Scientist: The target is a DUF2226 domain-containing protein from Syntrophoarchaeum, possibly just one domain of it: MEIDAYRMAGGKLLLTIGRLNIELEEEYANELRKQLEMTEWLEGLLELDEERLDDFREDMLVLITTESEIEMAPREKGLATQFMKGEYTKATLKNILELGMRADIDATRRIVSKYLS

The starting nanobody, numbered sequentially like the target, is: QVQLQESGGGLVQPGGSLRLSCAASGSVSDILLMGWYRQAPGKQREPVAISAKRQGPYYAEPVKGRFTISRDNAQNKVYLQMNSLKPEDTAVYYCWLLLYDSGERSWGQGTQVTVSS

A model of the two together, with the target as the first chain:
């Protein structure tokens, strides 16, 4: 199966997957780029030992708690609480990355790069 | 259930110094983050300094080099040494903490710092 991606006018993205053509408006194209970046980060974070993850937790919690305007749905709060307790799962790490990017995407990138590569 | 008690606020001339203290008491299990926020008249509450358990402290840009946070983990206390005070440092300073077990933030009542000639 062949997958290709093409930039289009107005920030749109055309994805071709075999015979399937999917045109993404700029908003969704930007979200896809974010999700792909997060997937790579998540794979790297899941390989860290607990000591490194504990340090990552502090950095992310400082970032998230210094942003006064982050709204969390009940599920997001529950996963964040699990993360604060040191539960490092795919779900908790993905959730904290999403919260961090919502707070400050550049700061989140800087924190992640500190622990990956 | 945690209670925070701040002290050390007051009126000081520009260029002066103050030392704020905060003691946490009650059902304190394990503190992840502890620190200080401030709120100036007509402004939103903003972070000033945050002490983490594992890594070095965070400081807001306006206070770097002038303020020093320190933490007594055995006594559940945090201190803020404020040097070279400026009129723009005038605010109510709030102690706060983030608990490991609950994931909840607790706030003190605040202490007034006024920098004026």
């Amino acid at each position: 199966m062949e997958i290709d991606a093409y930039r289009m006018a107005g920030g749109k993205l055309l994805l071709t997957i075999g015979r399937l053509n999917i045109e993404l408006e700029e908003e969704y194209a930007n979200e896809l780029r974010k999700q792909l970046e997060m997937t790579e980060w998540l794979e790297g974070l899941l390989e860290l030992d607990e000591e490194r993850l504990d340090d990552f937790r502090e950095d992310m919690l400082v970032l998230i708690t210094t942003e006064s305007e982050i709204e969390m749905a009940p599920r997001e709060k529950g996963l964040a609480t699990q993360f604060m307790k040191g539960e490092y799962t795919k779900a908790t790490l993905k959730n904290i990355l999403e919260l961090g990017m919502r707070a400050d995407i550049d700061a989140t990138r800087r924190i992640v790069s500190k622990y990956l590569s | 259930q945690v209670q925070l008690q701040e002290s050390g606020g007051g009126l000081v001339q520009p260029g002066g110094s103050l030392r704020l203290s905060c003691a946490a008491s009650g059902s304190v299990s394990d503190i992840l983050l502890m620190g200080w926020y401030r709120q100036a008249p007509g402004k939103q509450r903003e972070p000033v300094a945050i002490s983490a358990k594992r890594q070095g402290p965070y400081y807001a840009e306006p206070v770097k080099g002038r303020f020093t946070i320190s933490r007594d983990n055995a006594q559940n206390k945090v201190y803020l040494q404020m040097n070279s005070l400026k009129p723009e440092d005038t605010a109510v300073y709030y102690c706060w903490l983030l608990l490991y077990d609950s994931g909840e933030r607790s706030w003190g009542q605040g202490t007034q710092v006024t920098v004026s000639s």

Colleague: Every structure and binding effect here is predicted, and none of these nanobodies has been made or tested.

Scientist: What do R54Y and Y58L, both in the nanobody's CDR2, do in the first round?

Colleague: They are computed to be strongly unfavorable, with no reliable bound structure. Our Arg54 forms a salt bridge with the target's Asp55 and lies against Asp54 and Glu58, while our Tyr58 covers its Val62 and Thr66. Losing a positive charge beside that acidic patch could hurt, but so could losing the ring.

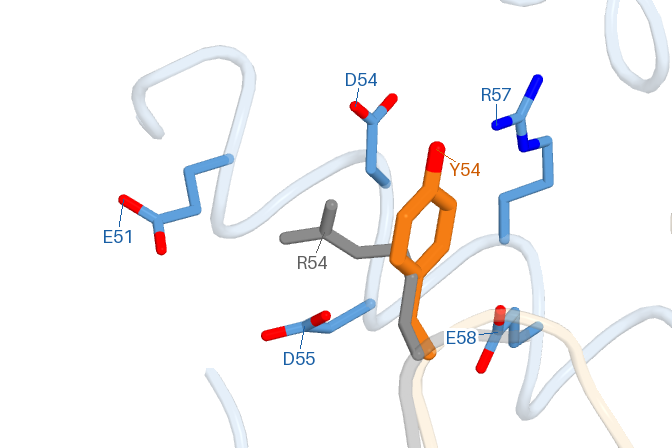
R54Y overlaid on the earlier pose near target Asp54, Asp55 and Glu58, with the old side chain gray, the new one orange and target residues blue. The close-ups each come from a single predicted structure, whose polar contacts are dashed; a bond that most other predictions lack is treated as absent in the text.

Scientist: How about A52L in CDR2 with R105F in CDR3?

Colleague: That pair is computed to be very unfavorable, and its placement is uncertain. Our small Ala52 sits against the target's Glu58, where leucine may not fit. Our Arg105 only grazes target Thr65.

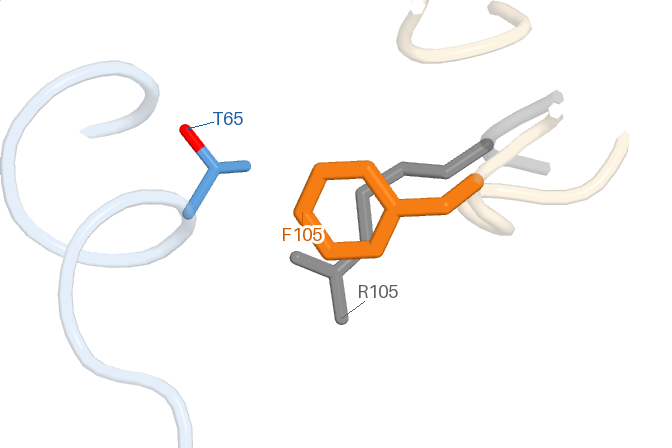
R105F overlaid on the earlier pose beside target Thr65.

Scientist: And Y58L with D101Y in CDR3?

Colleague: The computed effect is highly unfavorable, with no trustworthy pose. Our Asp101 bonds to the target's Lys85 through its backbone, which tyrosine could also do in principle. Suspicion falls on the repeated Y58L, though it isn't isolated.

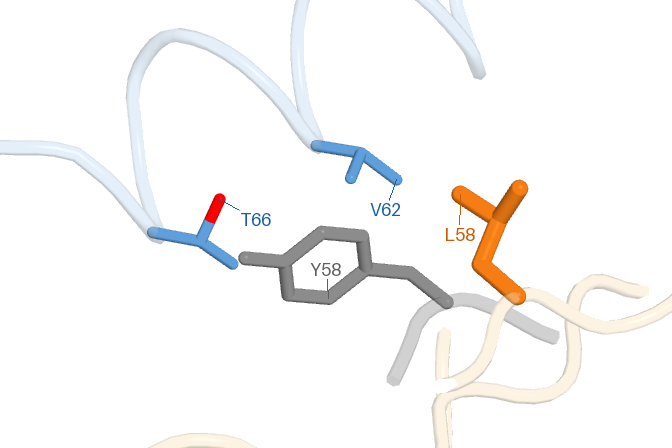
Y58L beside target Val62 and Thr66.

Scientist: What happens with L32Y in CDR1 and R54H?

Colleague: Together they are computed to be sharply unfavorable, leaving the binding mode unresolved. Our Leu32 makes a hydrophobic contact with target Met84 that tyrosine might disturb. Histidine is shorter than arginine and mostly neutral, so probably a poor partner for the target's Asp55.

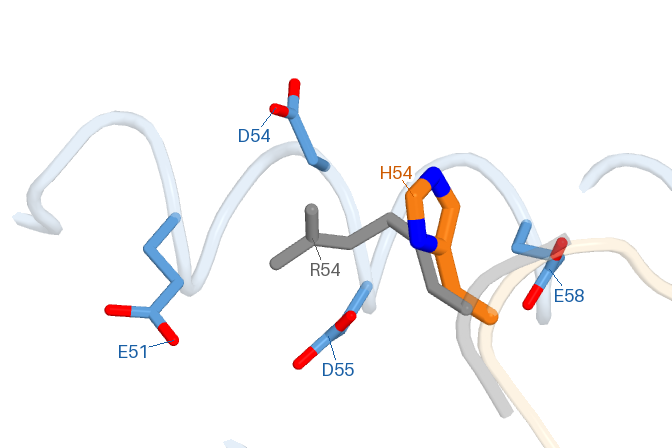
R54H near target Glu51, Asp54, Asp55 and Glu58.

Scientist: Next is A52L with Y100R in CDR3.

Colleague: This round is computed to be heavily unfavorable, without a dependable complex. Our Tyr100 rests on the target's Met84 and Lys85 and bonds to the latter's backbone. Arginine might be repelled by that lysine, or Leu52 might crowd the interface.

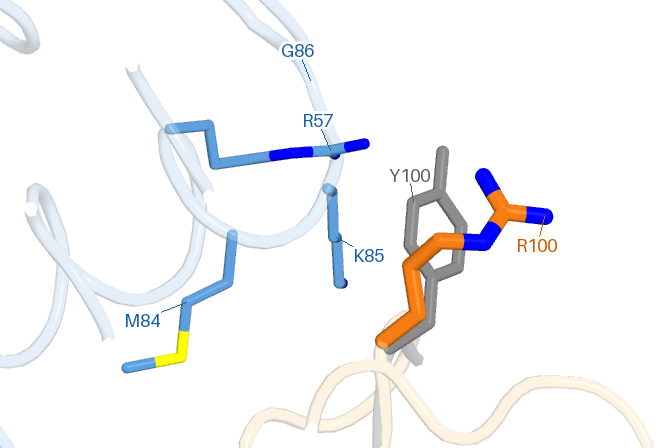
Y100R overlaid on the earlier pose near target Met84 and Lys85.

Scientist: What about Y100S and G103R, both in CDR3?

Colleague: These are computed to be favorable and become the baseline. Our Ser100 only brushes the target's Thr81, Met84 and Lys85, so the tyrosine seems dispensable. Our Gly103 skimmed Met84, whereas Arg103 reaches lightly toward target Lys77 and Thr81. Elsewhere, our Arg105 settles onto Thr65 and our Gln55 loses its hydrogen bond to Tyr115. These contacts don't clearly explain the gain.

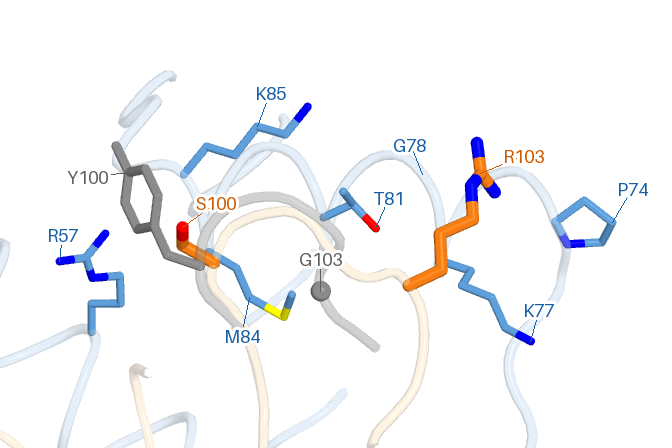
Y100S and G103R near target Lys77, Thr81, Met84 and Lys85.

Scientist: How does I50L in CDR2 fare alone?

Colleague: It is computed to be strongly unfavorable, and no convincing pose emerges. Our Ile50 nestles against the target's helical Val62 and Thr66. Leucine is equally large and hydrophobic but branches farther from the backbone, so shape probably matters here.

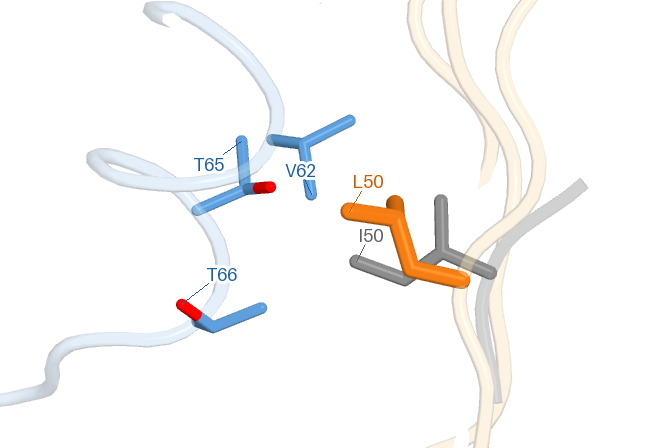
I50L overlaid on the earlier pose near target Val62, Thr65 and Thr66.

Scientist: And the CDR2 pair A52H and Y58R?

Colleague: Their effect is computed to be very unfavorable, with the docking left in doubt. In this baseline our Tyr58 hydrogen-bonds to target Asp59 and leans on Val62. Arginine could complement the aspartate but lacks an aromatic face, and histidine may overfill our Ala52's space beside Glu58.

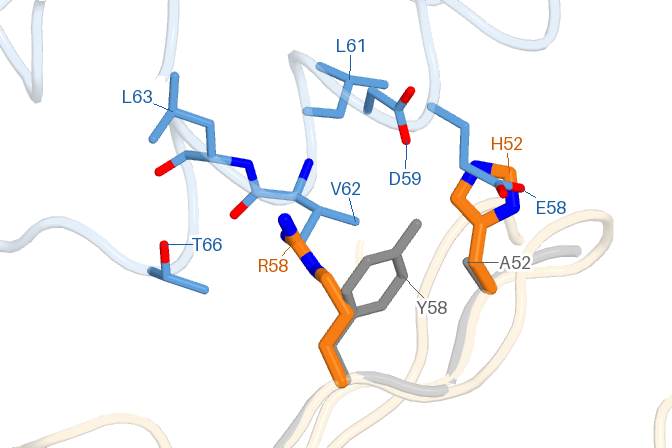
Y58R and A52H overlaid on the earlier pose near target Glu58, Asp59 and Val62.

Scientist: What do W96T and L98I do to CDR3?

Colleague: The pair is computed to be highly unfavorable and gives no credible complex. Our Trp96 lies against the target's Thr65, and our Leu98 against its Met84. Threonine removes a broad surface and isoleucine changes the branching, and either could spoil the fit.

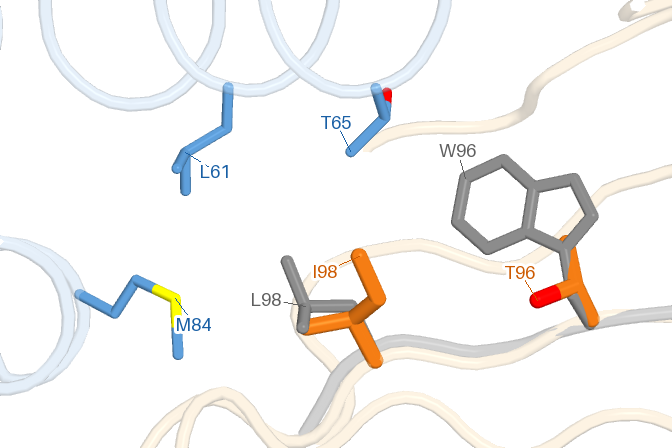
L98I and W96T overlaid on the earlier pose near target Leu61, Thr65 and Met84.

Scientist: Now L32A, with E104P in CDR3?

Colleague: They are computed to be unfavorable. Our Leu32's contact with target Met84 disappears, as does our Glu104's salt bridge with Lys77, and neither replacement touches the target consistently. Our framework Tyr37 gains a hydrogen bond to the backbone of target Thr66, apparently too little compensation.

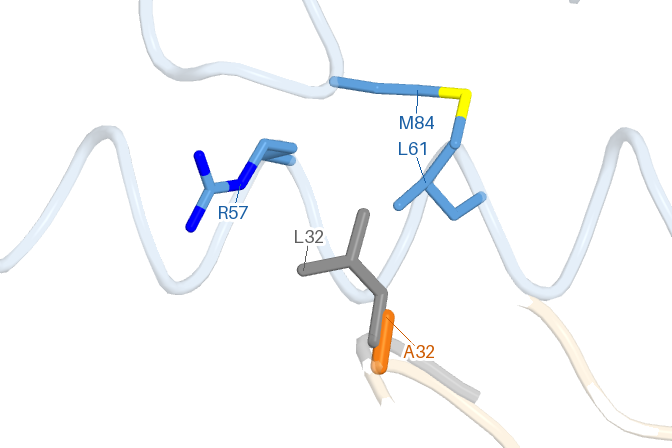
L32A near target Arg57, Leu61 and Met84.

Scientist: What follows from K53I and Y58F in CDR2?

Colleague: A large unfavorable change is computed, with no reliable pose. Phenylalanine lacks the hydroxyl our Tyr58 offers to target Asp59. Our Lys53 bonds to target Glu58 through its backbone, and a branched isoleucine might distort that loop.

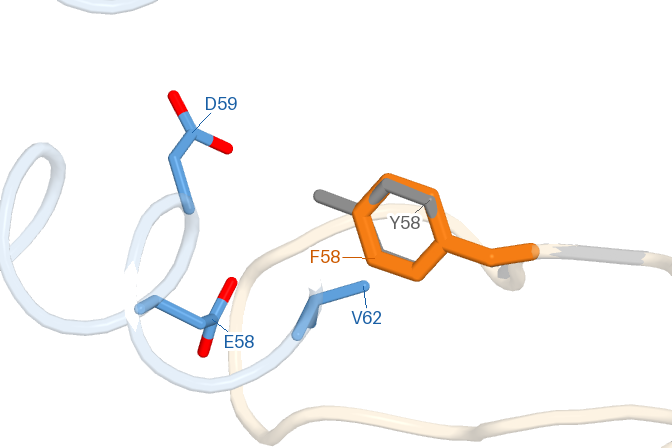
Y58F overlaid on the earlier pose near target Glu58, Asp59 and Val62.

Scientist: And Y58W with S102V in CDR3?

Colleague: This combination is computed to be favorable and is carried forward. Our Trp58 gives up the bond to target Asp59 but spans both Val62 and Thr66, suggesting that broad coverage can outweigh that bond. Our Val102, like the serine, only skims Met84. Our Tyr37 gains hydrogen bonds to the target backbone at Thr66, Glu67 and Ser68, while our Gln55 stops resting against Asp55. Neither edit can take sole credit.

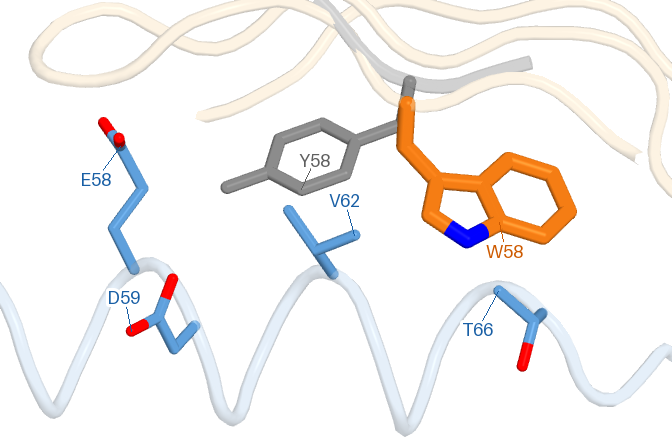
Y58W near target Asp59, Val62 and Thr66.

Scientist: What about L33I in CDR1 with I50A?

Colleague: The result is computed to be strongly unfavorable. Our Ile33 keeps the leucine's contacts with target Leu61 and Val62 but loses Thr65. Our Ile50 now lies against Val62 and Thr65, whereas alanine only grazes Val62 and Thr66. Our Tyr37 also loses bonds to Thr66 and Ser68. A new salt bridge from our Arg54 to target Glu51 doesn't appear to offset the thinner packing.

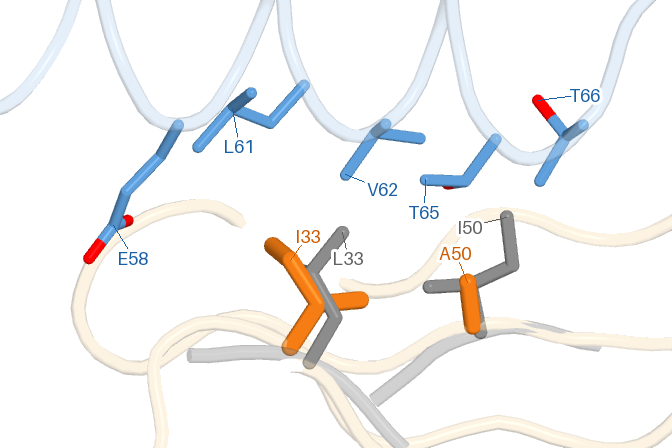
L33I and I50A near target Leu61, Val62, Thr65 and Thr66.

Scientist: And L33H with E104F?

Colleague: Those are computed to be very unfavorable, with no well-defined binding mode. Histidine puts a polar ring where our Leu33 meets the target's hydrophobic Leu61 and Val62. That seems the likelier problem, since our Glu104 only brushes target Lys77 in this baseline.

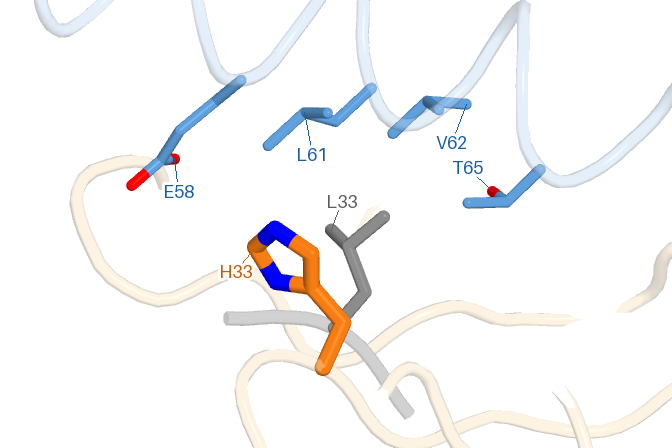
L33H near target Leu61, Val62 and Thr65.

Scientist: What does R103L do by itself in CDR3?

Colleague: It is computed to be favorable, so it joins the baseline. Our Arg103 lay against the target's Lys77, placing like charges together. Leucine keeps that contact and adds Met72 and Met84, although our Leu33 slips off Thr65. The methionines and the lysine's hydrocarbon stem probably suit a nonpolar side chain better.

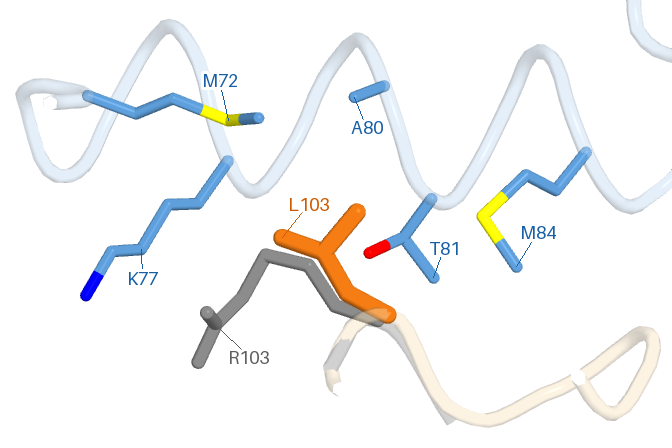
R103L among target Met72, Lys77 and Met84.

Scientist: How do K53H and W58S turn out?

Colleague: They are computed to be sharply unfavorable. Our His53 preserves the backbone bond to target Glu58, but our Ser58 has no lasting contact where tryptophan covered Val62 and Thr66. Our Tyr37 loses its bonds to Thr65, Glu67 and Ser68, despite a restored salt bridge from our Glu104 to Lys77. The missing ring is the likelier cause.

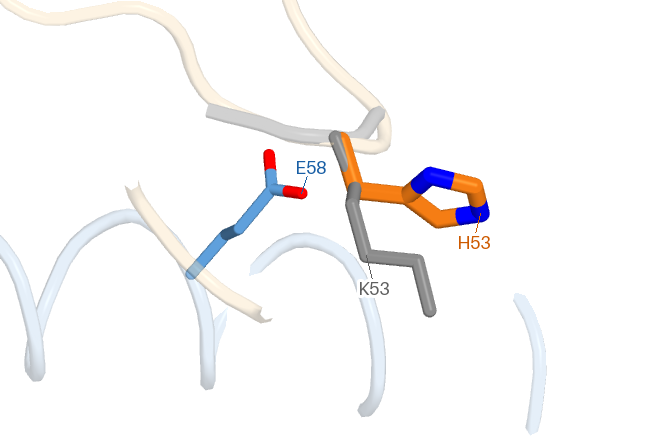
K53H beside target Glu58.

Scientist: What about L32F and L33M together in CDR1?

Colleague: Here the computed outcome is heavily unfavorable. Our Phe32 leaves target Met84 for Arg57, Glu58 and Leu61, and our Met33 trades Leu61 for Glu58 while keeping Val62. New salt bridges form, but our Tyr37 loses its bonds to the backbone from Thr65 to Glu67, suggesting that the nanobody shifts out of position.

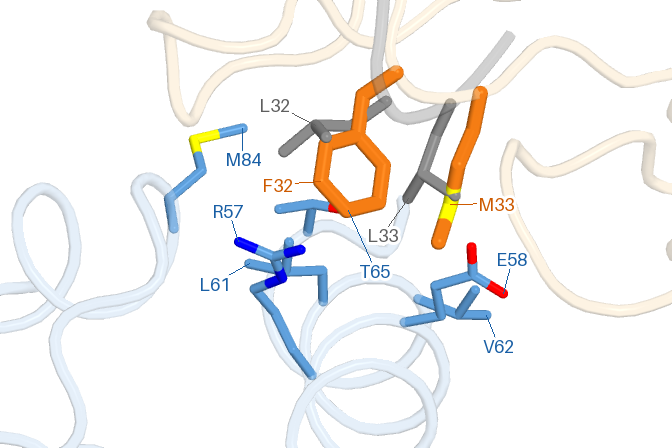
L33M and L32F near target Glu58, Leu61, Val62 and Met84.

Scientist: And I50H alone?

Colleague: That edit is computed to be strongly unfavorable. Our His50 keeps the isoleucine's contact with target Val62 but loses Thr65. Our Trp96 and Arg105 pick up Thr66, yet our Tyr37 lets go of Thr65, Glu67 and Ser68. As with leucine and alanine, departing from isoleucine's shape seems to unsettle the fit.

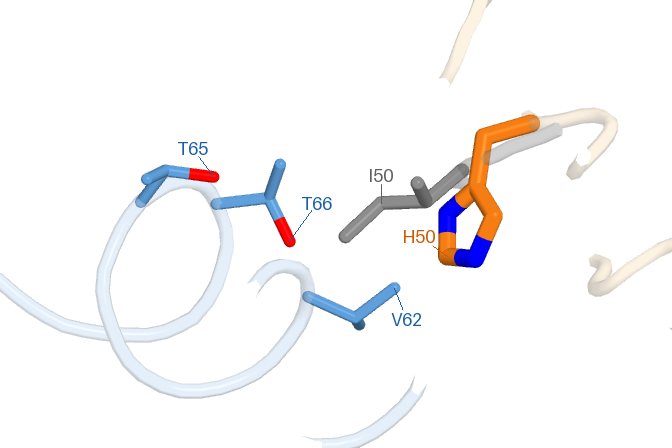
I50H near target Val62, Thr65 and Thr66.

Scientist: Which design comes out best overall?

Colleague: The one carrying Y58W, Y100S, S102V and G103L, the last by way of arginine. It is computed to be far more favorable than the start, with a confidently predicted interface.

Its sequence is: QVQLQESGGGLVQPGGSLRLSCAASGSVSDILLMGWYRQAPGKQREPVAISAKRQGPWYAEPVKGRFTISRDNAQNKVYLQMNSLKPEDTAVYYCWLLLSDVLERSWGQGTQVTVSS

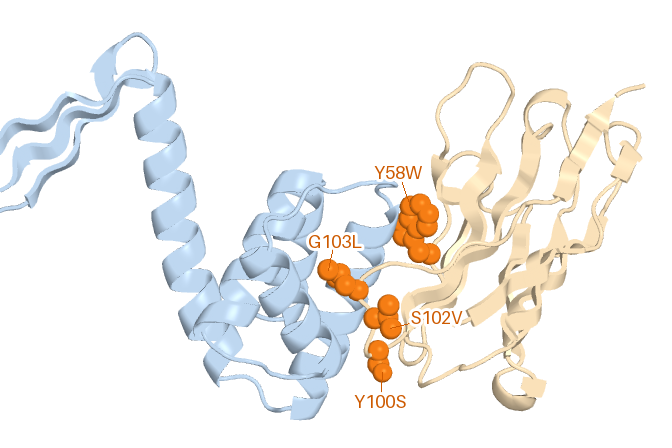
The final complex, with the target pale blue, the nanobody pale orange and side chains that differ from the start as orange spheres.

Scientist: So what does this target want from a binder?

Colleague: The predictions favor close nonpolar packing along its helix from Leu61 to Thr66, supplied by the nanobody's Leu33, Ile50, Trp58 and Trp96. Around the target's Met84 they favor our Leu32, Leu98 and Leu103, the last also reaching Met72 and Lys77.

Polar contacts flank that packing. Our Arg54 pairs with the target's Asp55, our Gln55 bonds to Asp59, Lys114 and Tyr115, and our CDR2 backbone holds Glu58. Our Tyr37 and Arg105 bond to the target backbone in the stretch from Thr65 to Ser68.

The best-supported preferences, from lone edits, are isoleucine at binder position 50 and leucine over arginine at 103. More tentatively, since the evidence comes from pairs, the predictions argue against enlarging Ala52, removing the charge at 54, putting anything smaller than tyrosine at 58, or replacing the CDR1 leucines. They also warn against trading close packing and Tyr37's hydrogen bonds for extra salt bridges.